Interviewer: The target is an XRE family transcriptional regulator from Tahibacter amnicola.

Target sequence: MPNNDTLGSLITTARKAKGLSQKELAERVALSPQYLNDIEHDRRMPSSPEFVTQVARVLSLDADYLSFLADTWPDSLRRQIKSADDFTRLVTAFRRKQSGS

Starting minibinder sequence: SSMMAFLDQLFSQSKEERRRFLKMMYRKGERMLRRVEESGESEEEAEQFRRQLRNVEEEMRKLQ

The two are predicted to dock like this:
């Protein structure tokens, strides 16, 4: 079972696994190191959807899951879920996984 | 697909994370239903959303 419970802890763990300082990550994603530090310590949630996309790319994390941890609707699901039929497919898939577990 | 990959990851975690995603699904479905209702263009689509929202509520109850 994964042990990363928060957005901040997942980012911290993944950043360290890549050998990046907070400053280096902040530079790559065009953020201030203080903003990144606040997020890693769970003192702030990101206000920009671009944060999730860029951080996920640099840290090789799943952007949809990172969005979920940031309490926002995953972007790829937003593109896929535009109609009642799409929503039905999502609910059906969830129910299938829940019934099979 | 990215939907199935997300669900696979979600289901590898605790019940709390599944509960959290169900709440997000419910909010999303409500917003979509409201837009269909405001347009007035398809009662069939609105009823489909209502049915699926009841299904989401059922899944929430299973996790209590």
């Amino acid at each position: 079972m994964p042990n990363n419970d928060t957005l901040g802890s997942l980012i911290t763990t993944a950043r360290k696994a890549k050998g990046l300082s907070q400053k280096e990550l902040a530079e790559r994603v065009a953020l201030s190191p203080q903003y990144l530090n606040d997020i890693e310590h769970d003192r702030r949630m990101p206000s920009s959807p671009e944060f999730v996309t860029q951080v996920a790319r640099v840290l090789s994390l799943d952007a949809d899951y990172l969005s979920f941890l940031a309490d926002t609707w995953p972007d790829s699901l937003r593109r896929q879920i535009k109609s009642a039929d799409d929503f039905t497919r999502l609910v059906t898939a969830f129910r299938r996984k829940q019934s099979g577990s | 697909s990215s939907m199935m990959a997300f669900l696979d990851q979600l289901f590898s975690q605790s019940k709390e994370e599944r509960r959290r995603f169900l709440k997000m699904m419910y909010r999303k479905g409500e917003r979509m239903l409201r837009r269909v209702e405001e347009s007035g263009e398809s009662e069939e689509e609105a009823e489909q959303f209502r049915r699926q929202l009841r299904n989401v509520e059922e899944e929430m109850r299973k996790l209590q």

Designer: Every structure and every effect on binding here is a model's prediction, untested by experiment.

Interviewer: Tell me if two binder mutations, L to I at position 53 and E to M at position 59, compromise binding.

Designer: No, predicted binding is intact, and the baseline stays. Both sit in helix 3. I53 eases away from target F87, while M59 still lies against target F94 and R95 but gives up the R95 salt bridge and hydrogen bonding to Q98. Those polar links seem dispensable in this pairing.

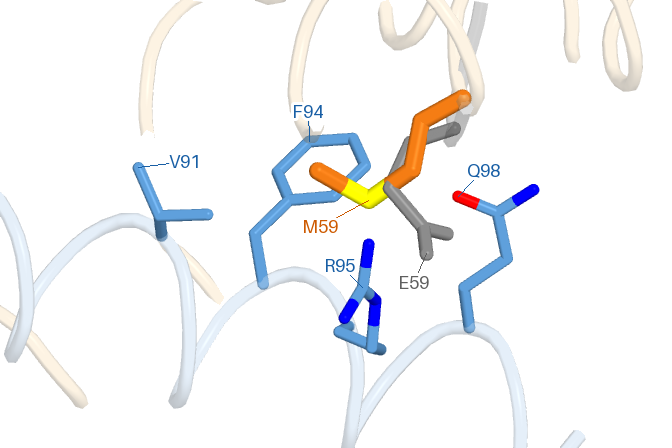
E to M at position 59 near target F94, R95 and Q98, with the old side chain gray, the new one orange and target residues blue. These views use one predicted model apiece and draw its polar contacts as dashes; a bond that most other predictions lack is treated as absent in the text.

Interviewer: Does K to F at position 62 help or hurt?

Designer: Neither, in the model. The mutation removes a positive charge near target R95 and sets a ring against Q98. Binder R18 gains a hydrogen bond to Q98 as binder E59 loses one to its backbone, so the changes may cancel.

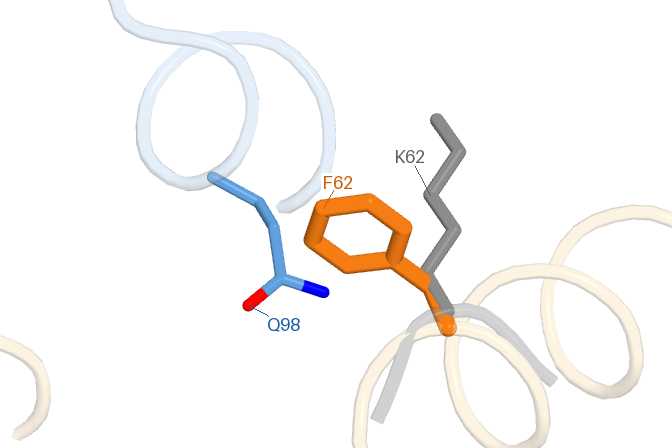
K to F at position 62, with target Q98.

Interviewer: True or false: R to K at position 20 strengthens binding.

Designer: False; predicted binding is essentially unchanged. In helix 2, arginine hydrogen-bonds to the backbone of target F68 and L69. Lysine keeps the F68 bond and trades the other for a salt bridge with target D71, apparently an even exchange.

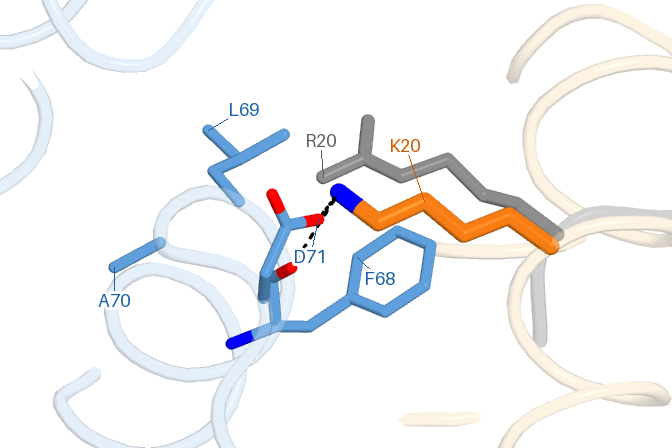
R to K at position 20, with target F68, L69 and D71.

Interviewer: Would Q to N at position 13 be a gain or a loss?

Designer: A predicted gain, and this variant becomes the baseline. In the loop after helix 1, glutamine simply rests against target Y65. Asparagine, one carbon shorter, hydrogen-bonds to it, and so now does binder E17. The shorter reach probably positions the amide better.

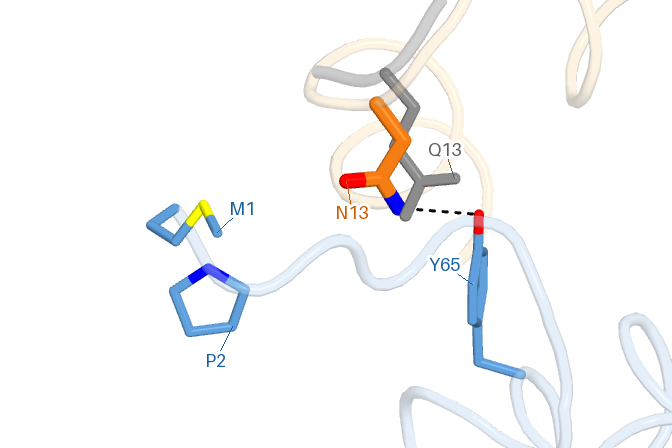
Q to N at position 13, with target M1, P2 and Y65.

Interviewer: What does R to F at position 18 do to the strength of the complex?

Designer: It weakens the predicted complex, so we drop it. This helix 2 arginine only grazes target F94 and Q98, and the ring only grazes F94. Meanwhile, binder E59 and L63 lose contacts with those residues, suggesting that the rigid ring unsettles its neighbors.

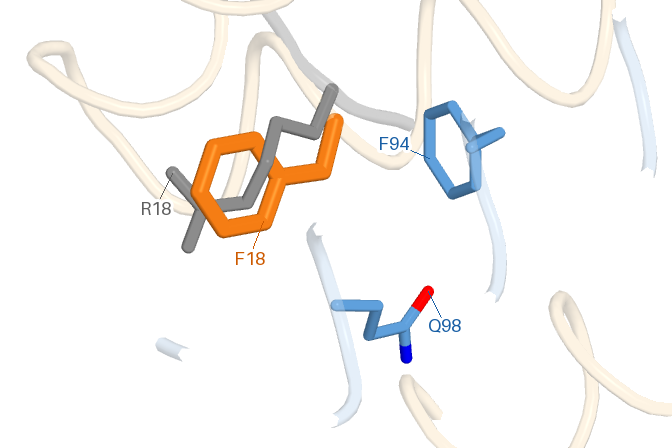
R to F at position 18, with target F94 and Q98.

Interviewer: Tell me if K to Q at position 28 compromises binding.

Designer: It doesn't; it strengthens predicted binding, and we carry it forward. Both side chains lie against target W73 from helix 2, so the contacts don't explain the gain. A neutral amide may be easier to shield from water there than a charge.

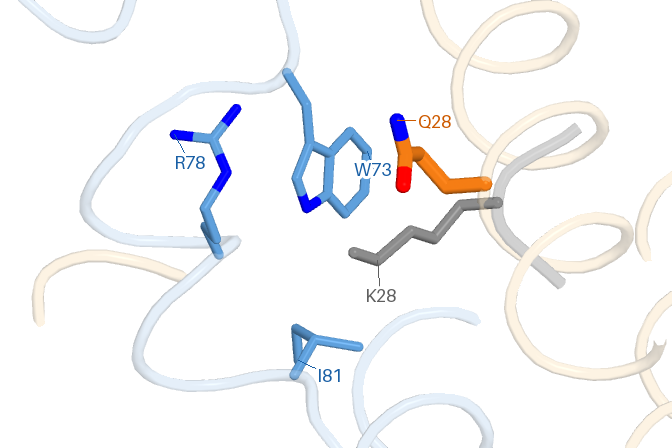
K to Q at position 28, with target W73, R78 and I81.

Interviewer: Does Q to R at position 52 help or hurt?

Designer: Neither, by the prediction. Arginine keeps helix 3 against target F87 and T88 and also reaches V91, but binder N55 loses its hydrogen bond to target R95. The baseline stands.

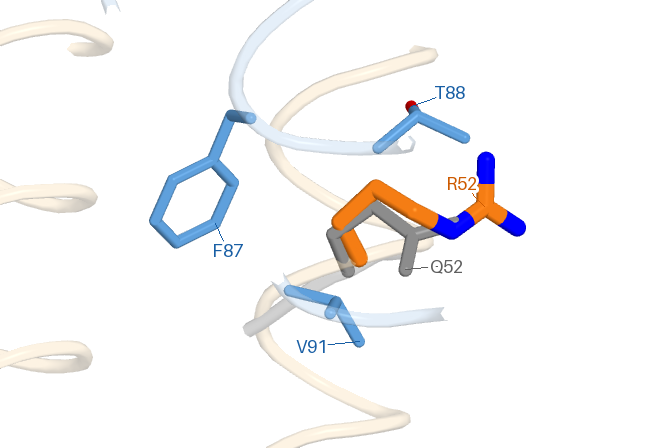
Q to R at position 52, with target F87, T88 and V91.

Interviewer: True or false: Q to R at position 9, together with E to H at position 17, strengthens binding.

Designer: True, predicted binding improves, and both join the baseline. R9, in helix 1, stays against target Y65 and adds a salt bridge to D62. In helix 2, E17 sits near target D5, acid beside acid; H17 instead hydrogen-bonds to D5's backbone and keeps the Y65 bond. Binder S14 shifts its hydrogen bonding from target D5 to N3 and N4. Both mutations plausibly suit this acidic surface, but I can't divide the credit.

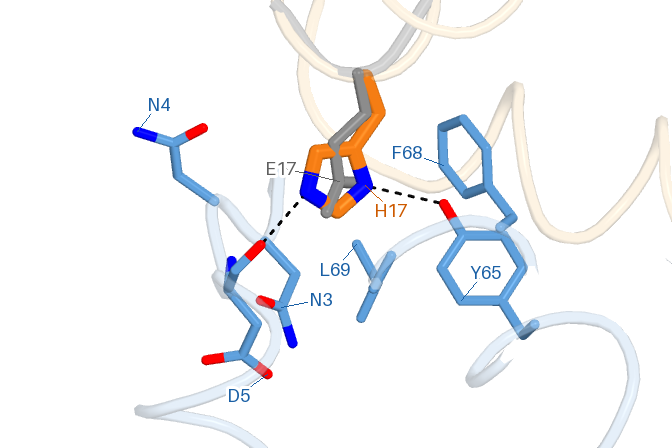
E to H at position 17, with target N3, N4, D5, Y65 and F68.

Interviewer: Would R to Y at position 20 be a gain or a loss?

Designer: Neither one is predicted. Tyrosine still touches target F68 and replaces the bond to L69's backbone with hydrogen bonding to D71. This position seems to accept different side chains that combine a nonpolar stretch with a polar tip.

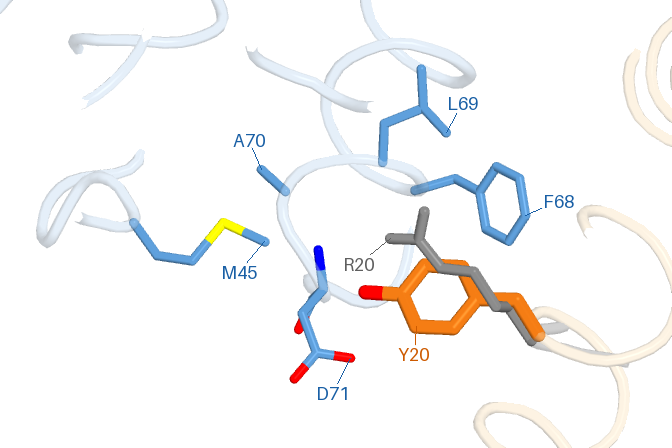
R to Y at position 20, with target F68, L69 and D71.

Interviewer: What does E to K at position 58 do to the complex?

Designer: Nothing notable in the model. Reversing this helix 3 charge breaks a salt bridge with target R95, which lysine hardly reaches. The bridge probably contributes little, as is common when water competes for both charges.

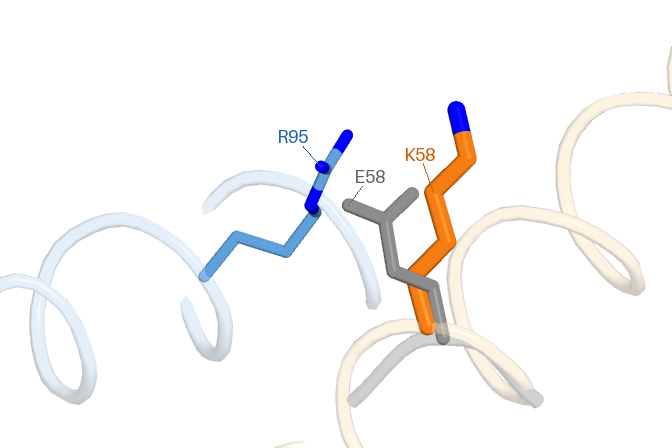
E to K at position 58, with target R95.

Interviewer: Tell me if F to Y at position 6 compromises binding.

Designer: Yes, predicted binding is severely compromised, and we keep phenylalanine. From helix 1, it nestles among target D64, Y65, F68, P74 and L77. Tyrosine loses touch with Y65 and F68, and binder L10 and N13 also let go of Y65. The pocket likely has neither room nor a good partner for the added hydroxyl.

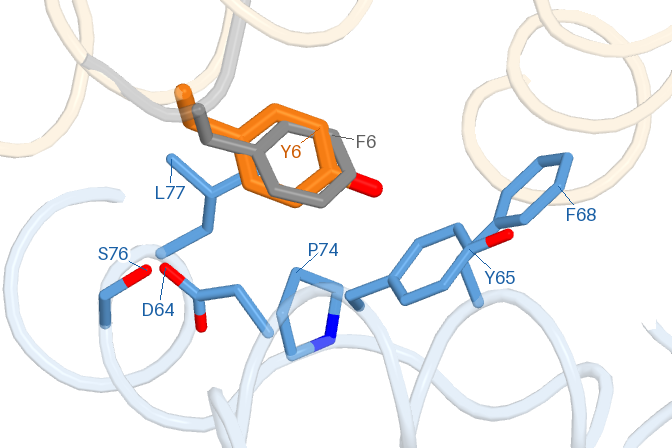
F to Y at position 6, with target D64, Y65, F68, P74 and L77.

Interviewer: Does R to K at both positions 20 and 27 help or hurt?

Designer: Neither, as modelled. Binder R27 forms a salt bridge with target D71, whereas K27 has no lasting contact. K20 picks up a bridge to D71, so helix 2 may simply be passing that job between positions.

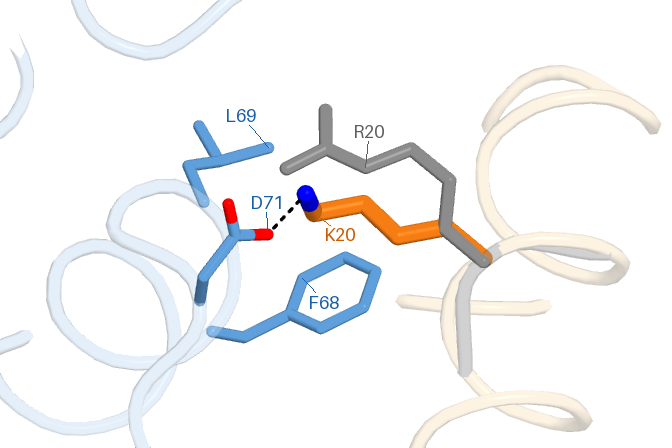
R to K at position 20, with target F68, L69 and D71.

Interviewer: True or false: F to Y at position 11, with E to R at position 59, strengthens binding.

Designer: False; predicted binding gets weaker, so neither stays. In helix 1, Y11 keeps its contacts with target F94, K97 and Q98 and adds backbone hydrogen bonds. But R59 turns the salt bridge with target R95 into a meeting of like charges, and binder H17 loses its bond to target Y65. Repulsion is a plausible cause, though neither mutation appears alone.

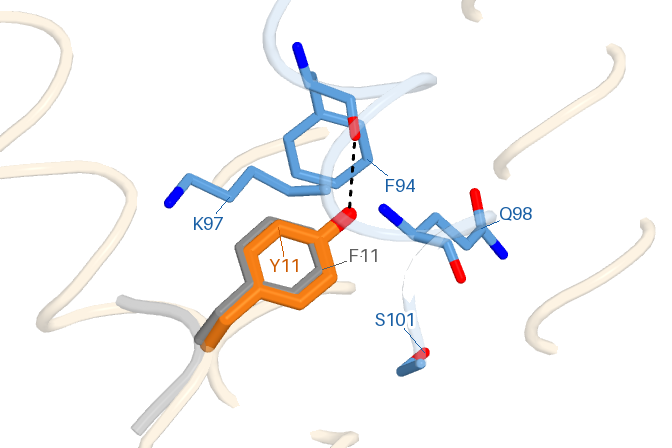
F to Y at position 11, with target F94, K97 and Q98.

Interviewer: Would L to F at position 22, with L to K at position 63, be a gain or a loss?

Designer: A predicted loss, so the baseline holds. F22, in helix 2, touches target F94 as leucine does, while K63, late in helix 3, largely leaves target Q98. Binder F21 also loses target L90. Either extra bulk or the new charge could be responsible.

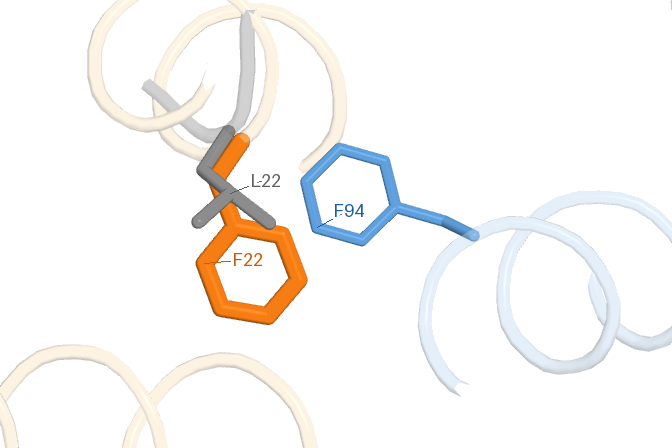
L to F at position 22, with target F94.

Interviewer: What does R to Q at position 18 do to the complex?

Designer: Nothing notable is predicted. Like arginine, glutamine only skims target F94 and Q98. Binder E59 and L63 lose contacts with Q98 here too, so such losses alone don't explain phenylalanine's penalty. The position may just prefer a flexible, polar side chain.

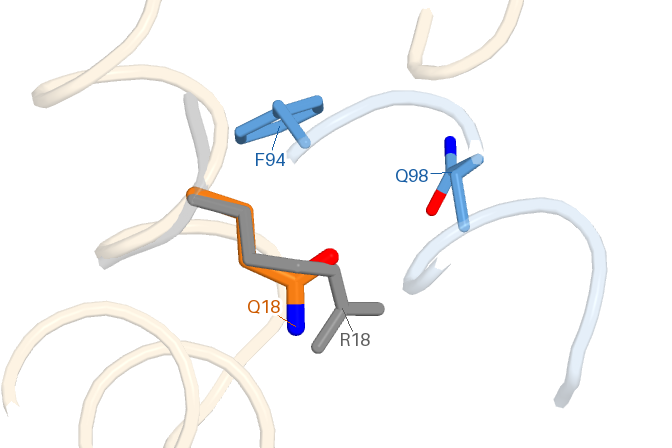
R to Q at position 18, with target F94 and Q98.

Interviewer: Tell me if L to I at position 22, with Q to F at position 48, compromises binding.

Designer: No, modelled binding is intact, though no better. I22 keeps the contact with target F94. In helix 3, F48 gives up glutamine's hydrogen bonds to target D85 and T88 and only brushes A84. Those bonds appear nonessential in this combination.

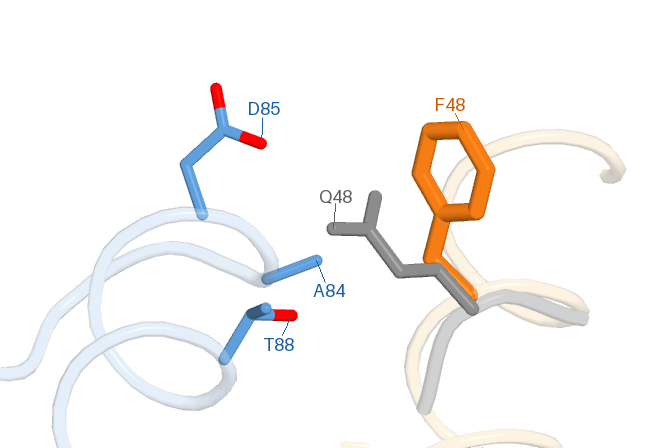
Q to F at position 48, with target A84, D85 and T88.

Interviewer: Does D to P at position 8, with R to Q at position 18, help or hurt?

Designer: It hurts, the model says, and we discard it. Q18 again skims the target and is neutral alone, which points to P8. Proline removes the salt bridge with target K97 and, lacking a backbone NH, probably distorts helix 1. Consistent with that, binder F6 and L10 lose target Y65.

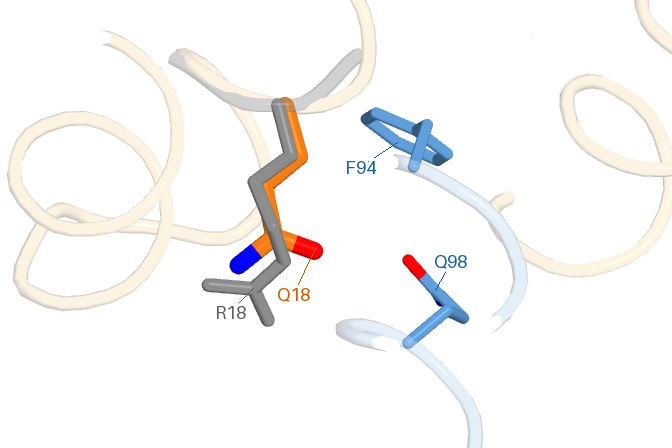
R to Q at position 18, with target F94 and Q98.

Interviewer: True or false: Q to M at position 52 strengthens binding.

Designer: False; computed binding is essentially unchanged. Like arginine, methionine adds target V91 to the contacts with F87 and T88, while binder L7 loses target F94. Reaching V91 from here seems to bring no net benefit.

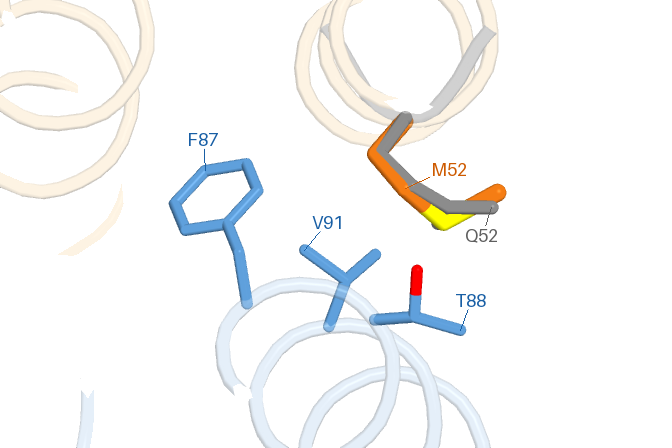
Q to M at position 52, with target F87, T88 and V91.

Interviewer: Which design is best overall?

Designer: The one carrying Q to R at position 9, Q to N at position 13, E to H at position 17 and K to Q at position 28. It is predicted to bind far better than the start, with a confidently modelled interface.

Final sequence: SSMMAFLDRLFSNSKEHRRRFLKMMYRQGERMLRRVEESGESEEEAEQFRRQLRNVEEEMRKLQ

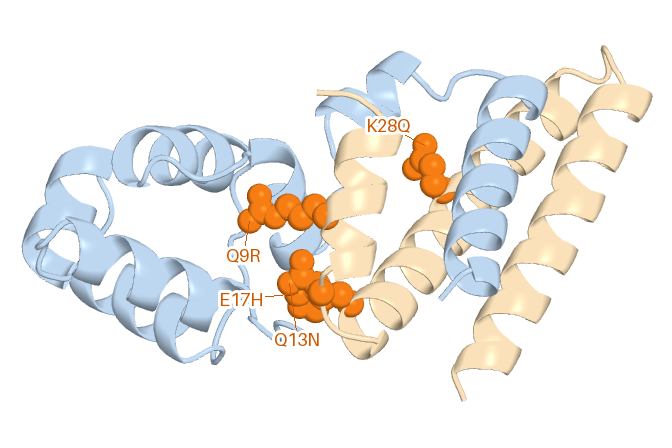
The final complex, with the target pale blue, the binder pale orange and side chains that differ from the start as orange spheres.

Interviewer: What does this target want from a binder?

Designer: The predictions favor a nonpolar core, with phenylalanine at binder position 6 against target Y65, F68 and L77. Judging by contacts, binder L7, L10, F11, F21, M24 and M25 extend that core over target F68, W73, L90 and F94, while binder F49 and L53 cover target F87.

Around it, they favor a short amide at binder position 13 for target Y65, a neutral amide at 28 beside target W73, and arginine at 9 paired with histidine at 17, facing target D62 and D5. Binder positions 20, 52 and 58 look tolerant.

They argue against a hydroxyl on the ring at position 6, phenylalanine at 18 and proline at 8. More tentatively, since each comes from a paired variant, they discourage Y11 with R59 and F22 with K63 in the binder.